Side-chain substitutions in a nanobody designed against a RelE/StbE toxin

A loop phenylalanine, followed directly by an aspartate and a lysine, was the most distinctive residue of this site. Beside it lay strands carrying leucine and valine side chains, and a helix with a proline and an arginine. The target was a RelE/StbE family mRNA interferase toxin from a type II toxin-antitoxin system of candidate phyla bacteria.

Target sequence: MQVSFSPQFIRLFRKLPSALQEEALEKIEVFKDASNHQQLKVHKLKGELKNCYSFSVNYQYRILFLYFDKRKTEAVLLTVGDHDVYRGQ

Starting nanobody: EVQLLESGGGLVQPGGSLRLSCAASGFTFDDYGMSWVRQAPGKGPEWVSGIHWNGDSTYYADSVKGRFTISRDNSKNTLYLQMNSLRAEDTAVYYCAKGGFYPSGGHRYDYRGQGTLVTVSS

Co-folded model of the target and the binder:
């Protein structure tokens, strides 16, 4: 599947420490293959984020995204961060 | 065959407004997210705005946020860009594109129209 980066994601990603940037890029490559989505703990969010999904970068950090098309062939990355990522900052 | 036809460009003074349209055919329009991309003379393409397939979520480049509004009418297979408070730096050919923002390729914009020219000048 294809992955796009939102302007907000790019700004947040650039603020991450280098080691975390490398880890996030590795997980984004893993995420492009939908057969890996279980291991990344991909799940749909609830509440105000009900159209959004997340996947794990590591124990502490997650990436929020949405599917840009109905058939889930393209994802747009929205934010990256720790547990505060769900607050829509 | 995917076909996208942009219209609504023209010459406008700084501070003015324009509304761009994009007529889509050759694919199931409401299955896909859509984008506006612009290209100023001598520069590469710059993503401007994107909209989710059902219209619920919209995204903007920082340079246009608050001034431009993307919208779609799935019953008419049409994408729109309302451009307000136009500036000289908004001068470009504007394209609609099938799909999202791809910072690493360029070939993703293969599914774009021939464009409509917007000139912002005193």
């Amino acid at each position: 599947m294809q992955v796009s980066f939102s302007p907000q994601f790019i700004r947040l990603f650039r603020k991450l420490p280098s080691a975390l940037q490398e880890e996030a890029l590795e997980k984004i490559e893993v995420f492009k293959d939908a057969s890996n989505h279980q291991q990344l703990k991909v799940h749909k969010l609830k509440g105000e984020l009900k159209n959004c999904y997340s996947f794990s970068v590591n124990y502490q950090y997650r990436i929020l995204f949405l599917y840009f098309d109905k058939r889930k062939t393209e994802a747009v990355l929205l934010t990256v961060g720790d547990h505060d990522v769900y607050r829509g900052q | 065959e995917v076909q996208l036809l942009e219209s609504g460009g023209g010459l406008v003074q700084p501070g003015g407004s324009l509304r761009l349209s994009c007529a889509a055919s050759g694919f199931t329009f409401d299955d896909y997210g859509m984008s506006w991309v612009r290209q100023a003379p001598g520069k590469g393409p710059e993503w401007v705005s994107g909209i989710h397939w059902n219209g619920d979520s919209t995204y903007y480049a920082d340079s246009v946020k608050g001034r431009f509004t993307i919208s779609r009418d799935n019953s008419k297979n049409t994408l729109y860009l309302q451009m307000n408070s136009l500036r000289a730096e908004d001068t470009a050919v504007y394209y609609c594109a099938k799909g999202g923002f791809y910072p690493s390729g360029g070939h993703r914009y293969d599914y774009r129209g021939q464009g409509t020219l917007v000139t912002v000048s005193s």

Numbering runs sequentially along each chain and follows no antibody scheme. All structures and binding effects were computed, not measured.

In the starting model, the nanobody's CDR1 lay against the target loop. Its Asp31 and Gly33 made backbone hydrogen bonds with target Lys70 and Phe68, respectively, Asp31 added a salt bridge to Lys70, and Tyr32 rested on target Asp69. In CDR2, His52, Trp53 and Tyr59 covered the loop and nearby leucines. Framework Trp47 and Asp62 met target Pro7 and Arg11, while Gly100 and Phe101 of CDR3 met target Glu74 and Ser6. Each variant was made from the best nanobody so far, called the baseline, and compared with it.

Gly99→Asn in CDR3 was predicted to preserve affinity. Glycine had only grazed target Phe68 and Glu74. Asparagine extended that light contact to Asp69 and Thr73 without its amide finding a hydrogen bond to the target, and binder Tyr59 lost its packing against target Leu66. The substitution was not kept.

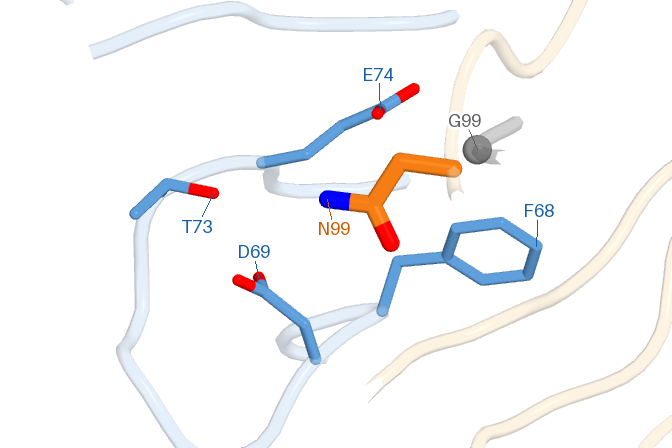
Gly99→Asn, with the old side chain in gray, the new one in orange, and target Phe68, Asp69, Thr73 and Glu74 in blue. The close-ups each come from a single predicted structure, whose polar contacts are dashed; some don't hold up in repeat predictions, and the text doesn't count them.

For Ile51→Val/Gly100→Ser, the computed change in binding was negligible. Position 51 in CDR2 just brushed target Phe68 with either side chain. Serine in CDR3 retained the backbone hydrogen bond to target Glu74 and also leaned on Phe68, but the pair earned no place in the baseline.

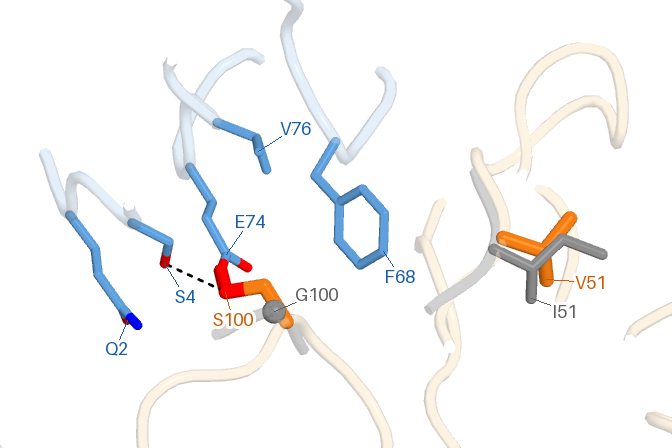
Ile51→Val/Gly100→Ser with target Gln2, Ser4, Phe68, Glu74 and Val76.

Gly100→Arg came out level with the baseline in the predictions. Arginine can pair with a glutamate, but here it only skimmed target Glu74, Gln2 and Phe68. The backbone hydrogen bond to Glu74 passed from binder position 100 to Phe101, which may explain why little changed.

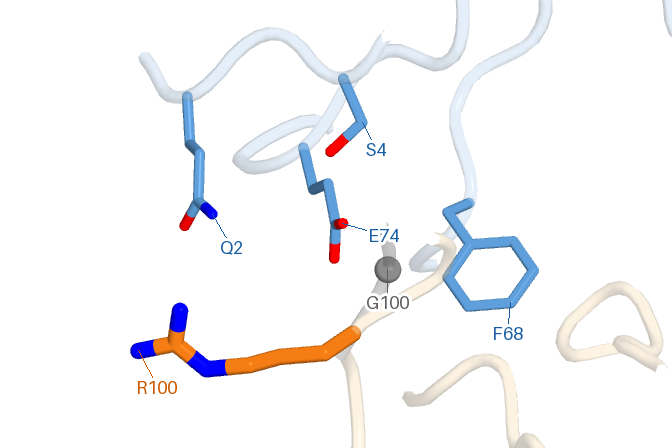
Gly100→Arg with target Gln2, Ser4, Phe68 and Glu74.

With Trp53→Asp applied in CDR2, predicted binding was reduced. The indole had lain against target Asp69 and Lys70, and the variant could not be placed reliably on the target. Losing that broad surface was a plausible cause, perhaps compounded by a negative charge near Asp69.

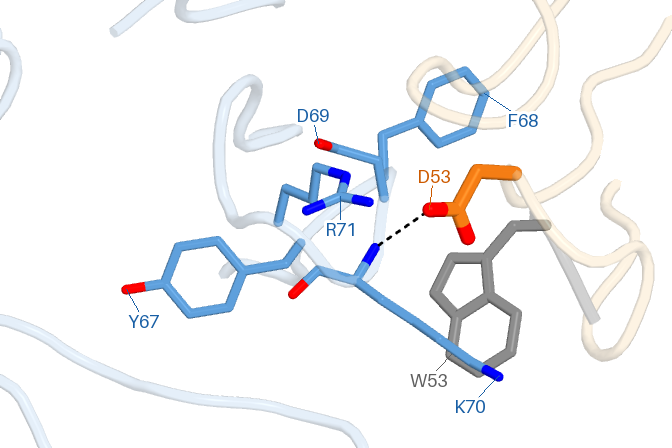
Trp53→Asp with target Tyr67, Phe68, Asp69, Lys70 and Arg71.

Trp53→Arg underperformed the baseline by a wide margin in the calculations. Again no dependable binding geometry emerged. Since a positive charge did even worse than a negative one, the likelier common problem was the missing aromatic ring against the target loop.

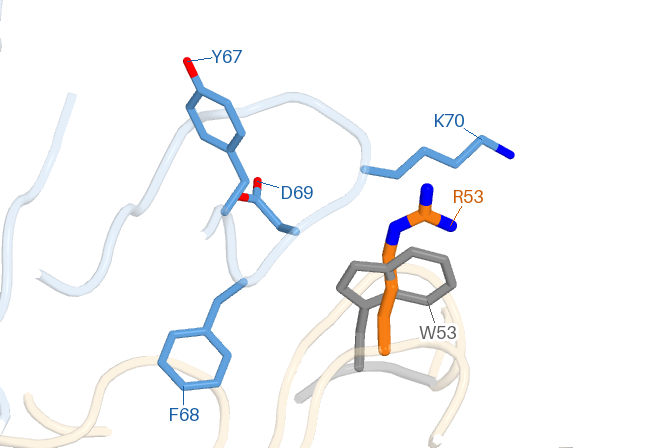
Trp53→Arg with target Tyr67, Phe68, Asp69 and Lys70.

With Asp56→Asn/Gly100→Tyr, modelled binding held steady. Position 56 in CDR2 stayed peripheral, brushing target Lys50 as well as Asn51. The new tyrosine kept the backbone bond to target Glu74 and spread over Ser4, Phe68 and Val76, while binder Tyr59 also settled against Phe68. The contacts did not explain why this extra packing brought no gain.

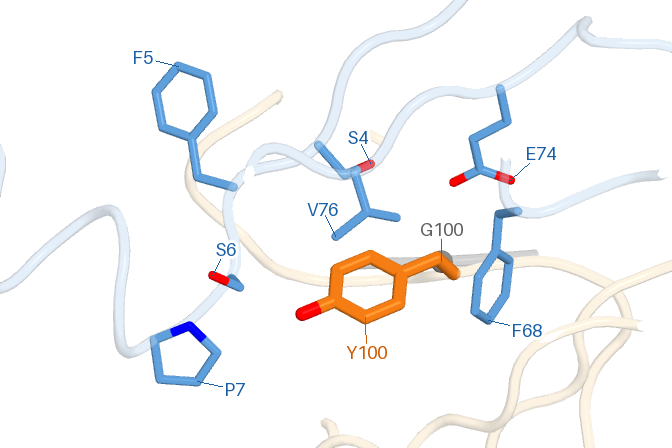
Gly100→Tyr with target Ser4, Phe5, Ser6, Pro7, Phe68, Glu74 and Val76.

Phe101→Leu was predicted to leave affinity about where it was. The CDR3 phenylalanine had rested on target Ser6, whereas leucine rested on Val76. An aliphatic side chain suits a valine neighbour, so the new contact probably made up for the old one.

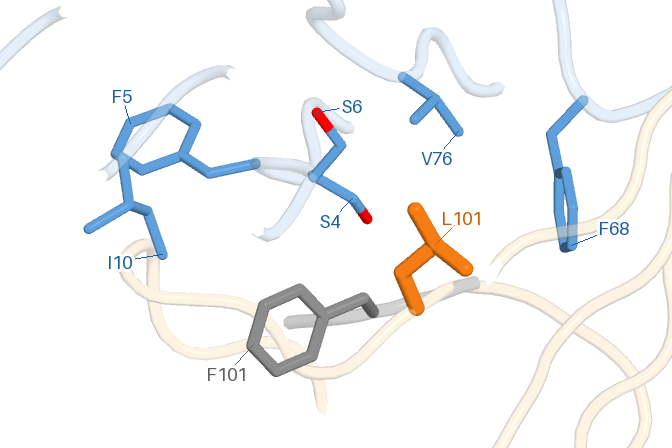
Phe101→Leu with target Ser4, Phe5, Ser6, Ile10, Phe68 and Val76.

Tyr59→Glu produced no appreciable change in computed binding. Tyrosine had packed against target Leu66 and Leu78, while glutamate, a poor match for leucines, only grazed Ser6, Pro7 and Leu78. Elsewhere, binder His52 gained packing against target Phe68 and Trp53 gained a backbone hydrogen bond with it, possibly offsetting the loss. The starting design remained the baseline.

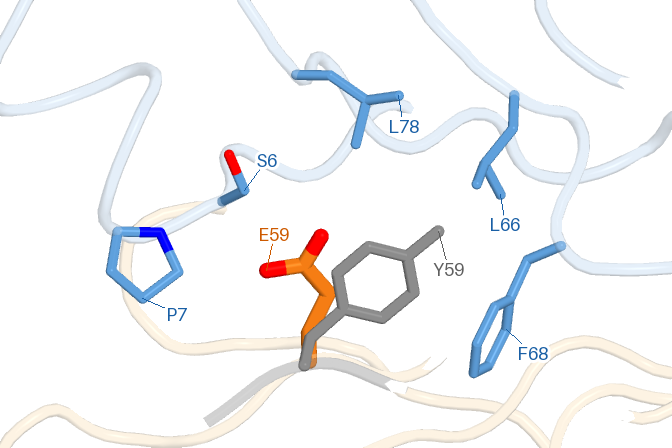
Tyr59→Glu with target Ser6, Pro7, Leu66, Phe68 and Leu78.

Trp53→Glu/Tyr102→Gly came out behind the baseline in the predictions. It removed both the indole lying on target Asp69 and Lys70 and a CDR3 ring that scarcely reached target Ser4, leaving no trustworthy model of the complex. The two effects could not be separated, although the result agreed with the earlier charged replacements of Trp53.

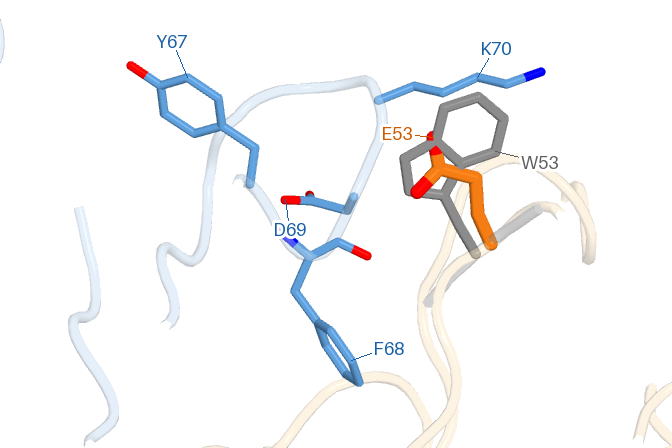
Trp53→Glu with target Tyr67, Phe68, Asp69 and Lys70.

With His52→Ala applied, predicted binding was enhanced. Histidine had packed against target Leu66 and hydrogen bonded to the Tyr67 backbone, whereas alanine made only glancing contact with Tyr67 and Phe68. The gains appeared among its CDR2 neighbours: Trp53 formed a backbone hydrogen bond with target Phe68, Asp56 bonded to target Asn51, and Tyr59 packed against Phe68. A smaller residue seemingly let the whole loop seat better. This variant became the baseline.

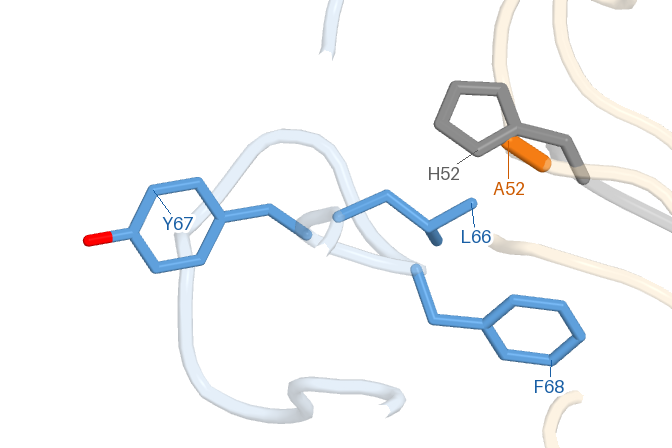
His52→Ala with target Leu66, Tyr67 and Phe68.

Pro103→Val matched the new baseline in the calculations. Neither residue at this CDR3 position made lasting contact with the target, so the proline's rigidity appeared dispensable. Binder Asp31 lost its packing against target Lys70 at no evident cost, and proline was retained.

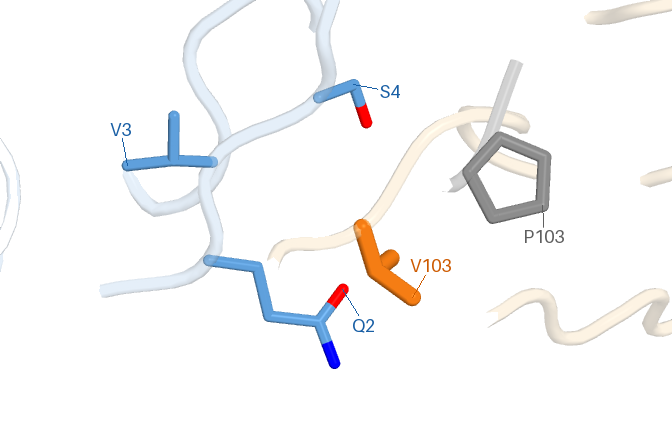
Pro103→Val, with the old binder laid onto the new pose, beside target Gln2, Val3 and Ser4.

With Gly99→Val, modelled binding weakened. Glycine had lightly touched target Phe68 and Glu74, and valine kept only the Glu74 contact. So small a difference hardly explained the result. Valine branches right next to the backbone, however, and may have restricted the shape of CDR3 in a way that asparagine, tolerated in the earlier baseline, had not.

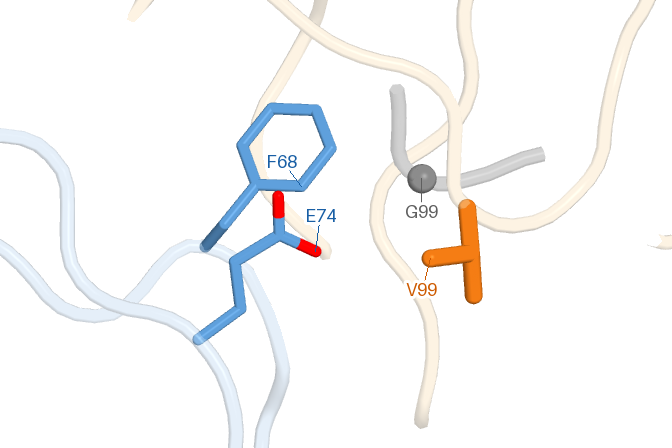
Gly99→Val with target Phe68 and Glu74.

For Ala52→Tyr/Gly99→Asp, the computed effect was a decrease in binding. Tyrosine packed against target Asn51 and Leu66, but binder Trp53 lost its backbone bond to target Phe68 and Tyr59 lost its packing there. Aspartate meanwhile put a negative charge close to target Glu74. New CDR3 contacts did not compensate, although Phe101 lay against target Phe5 and Ser6 and Tyr102 made a backbone bond to Phe5. Crowding, repulsion or both could have been responsible.

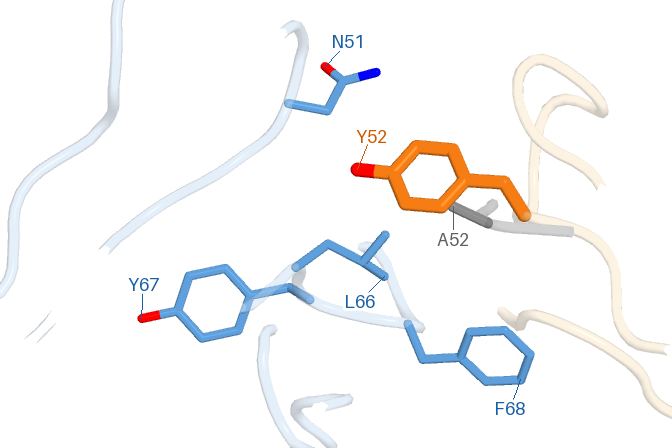
Ala52→Tyr with target Asn51, Leu66, Tyr67 and Phe68.

Gly99→Ile was predicted to reduce affinity. Isoleucine only grazed target Phe68 and no longer reached Glu74. Binder Phe101 gained packing against target Ser6, while Asp31 lost its packing against target Lys70. As with valine, branching near the backbone was a reasonable suspect, and glycine stayed.

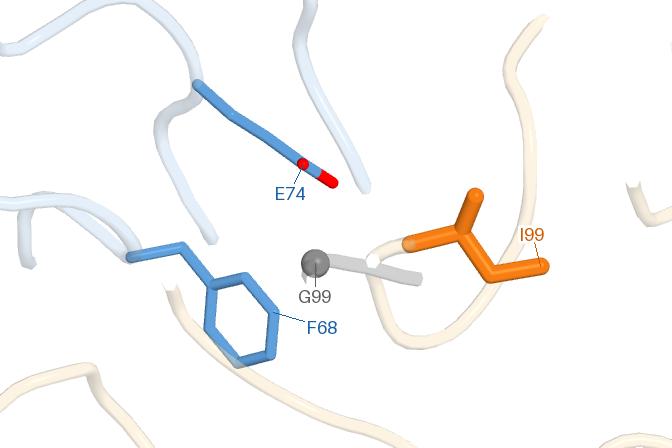
Gly99→Ile with target Phe68 and Glu74.

Tyr59→Phe gave a large increase in computed binding. In this baseline, the CDR2 tyrosine had packed against target Phe68 and Val76. Phenylalanine kept both and added Ser6, Leu66 and Leu78. A hydroxyl is costly to bury without a hydrogen bond partner, so removing it probably let the ring settle into this mostly hydrophobic patch. The substitution was carried forward alongside Ala52.

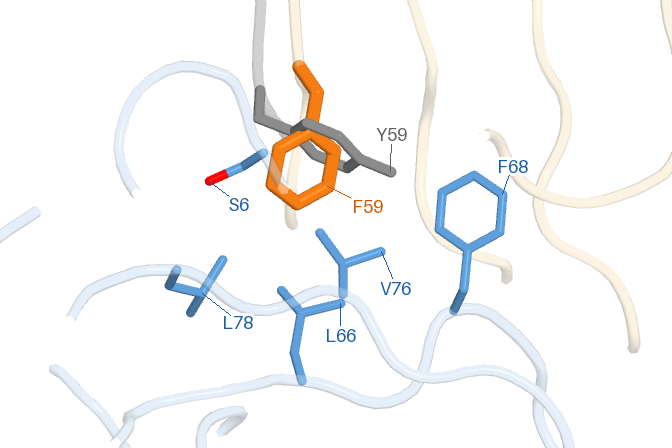
Tyr59→Phe with target Ser6, Leu66, Phe68, Val76 and Leu78.

Asn54→Ile/Asp56→Gly came out ahead of the baseline in the predictions. Position 54 just brushed target Asn51 before and after, and glycine gave up the hydrogen bond that Asp56 had made to that residue. Binder Ala52, however, now packed against target Phe68. Glycine may have eased the CDR2 turn into a closer fit, but neither substitution was tried alone, so neither could take the credit. Both joined the baseline.

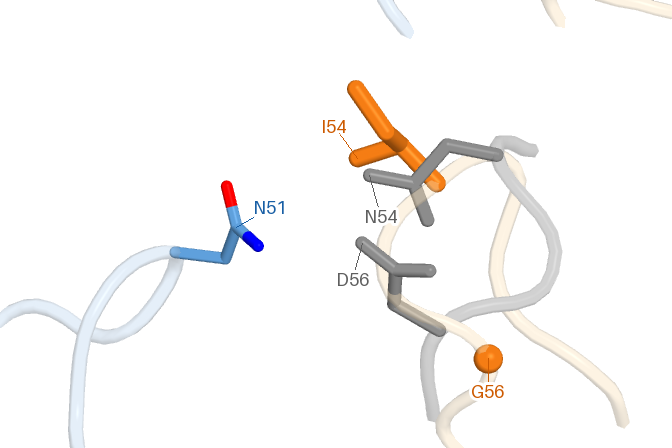
Asn54→Ile/Asp56→Gly with target Asn51.

With Phe59→Val applied, predicted binding was greatly reduced. Valine lost touch with target Leu66 and Phe68 and merely skimmed Ser6, Pro7, Val76 and Leu78. Being hydrophobic was apparently not enough without the reach to span the patch. Glutamate had been tolerated here earlier, but it had been compared with tyrosine in the starting design, where there was probably less to lose.

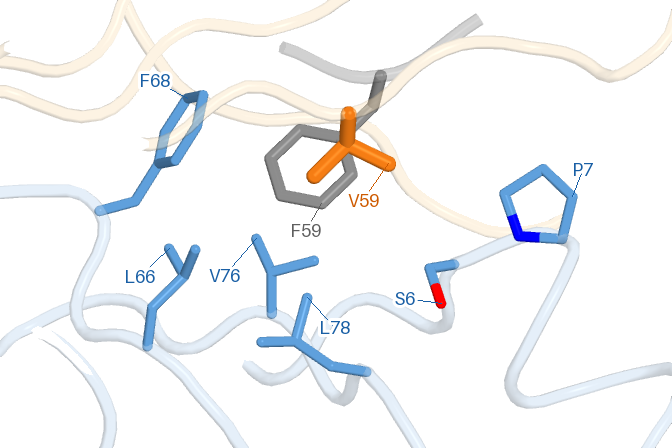
Phe59→Val with target Ser6, Pro7, Leu66, Phe68, Val76 and Leu78.

Gly100→Leu matched the baseline in the calculations. Leucine preserved the backbone hydrogen bond to target Glu74 and added packing against Ser4, Phe68 and Val76, much as tyrosine had. Once again, more contact at this position brought no predicted benefit, and glycine was retained.

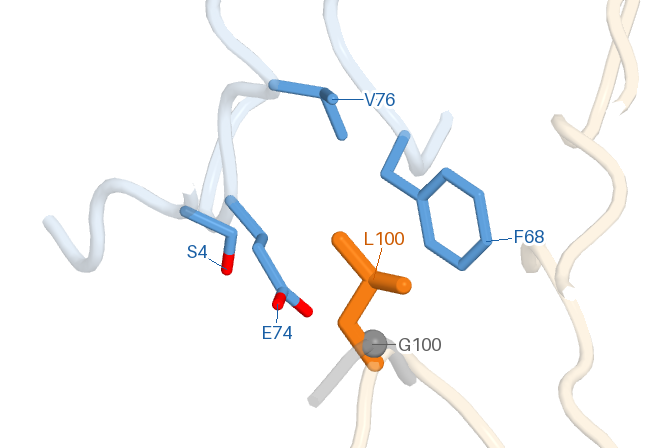
Gly100→Leu with target Ser4, Phe68, Glu74 and Val76.

With Met34→His, modelled binding held steady. Both versions of this CDR1 residue made only marginal contact with target Phe68, which suggested that its side-chain chemistry mattered little to the interface. The substitution was not adopted.

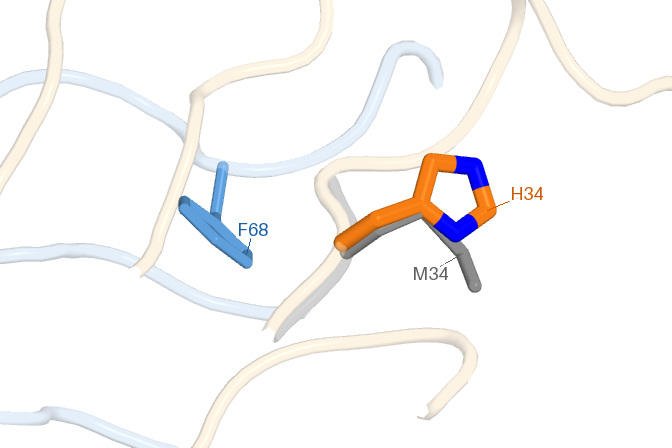
Met34→His with target Phe68.

The best design overall carried His52→Ala/Asn54→Ile/Asp56→Gly/Tyr59→Phe, all in CDR2. It was predicted to bind far better than the starting nanobody, and its interface was modelled with confidence.

Final sequence: EVQLLESGGGLVQPGGSLRLSCAASGFTFDDYGMSWVRQAPGKGPEWVSGIAWIGGSTFYADSVKGRFTISRDNSKNTLYLQMNSLRAEDTAVYYCAKGGFYPSGGHRYDYRGQGTLVTVSS

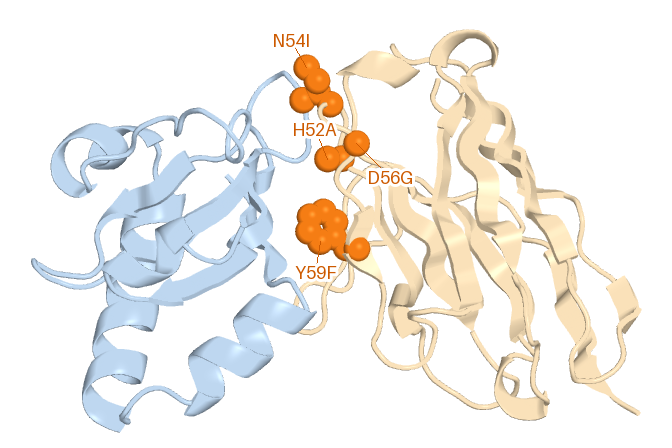
The whole final complex, with the target in pale blue, the binder in pale orange and the side chains that differ from the start as orange spheres.

The predictions favored a binder that gathered closely around target Phe68. Binder Gly33 and Trp53 hydrogen bonded to its backbone, while Ala52, Trp53 and Phe59 packed against it. Phenylalanine was the preferred residue at binder position 59, where it also covered target Ser6, Leu66, Val76 and Leu78. Position 53 favored the broad tryptophan ring along target Asp69 and Lys70, and position 52 favored a small side chain, even at the price of a hydrogen bond. Ile54 and Gly56 were supported only as a pair.

Around that core, binder Asp31 held target Lys70, Trp47 lay on target Pro7, Ser104 lay on target Phe5, and Asp62 formed a salt bridge with target Arg11, although binder Lys65 left a like charge near that arginine. None of these binder residues was varied. Binder position 100 bonded to target Glu74 through its backbone and accepted very different side chains without predicted gain, while position 99 was best left as glycine.

The changes to avoid, according to the predictions, were a charged residue in place of Trp53, a short side chain such as valine in place of Phe59, and valine or isoleucine at position 99. A bulky residue at 52 combined with an acid at 99 was also disfavored. Modelled binding to this target benefited more from a close fit of CDR2 than from added contacts in CDR3.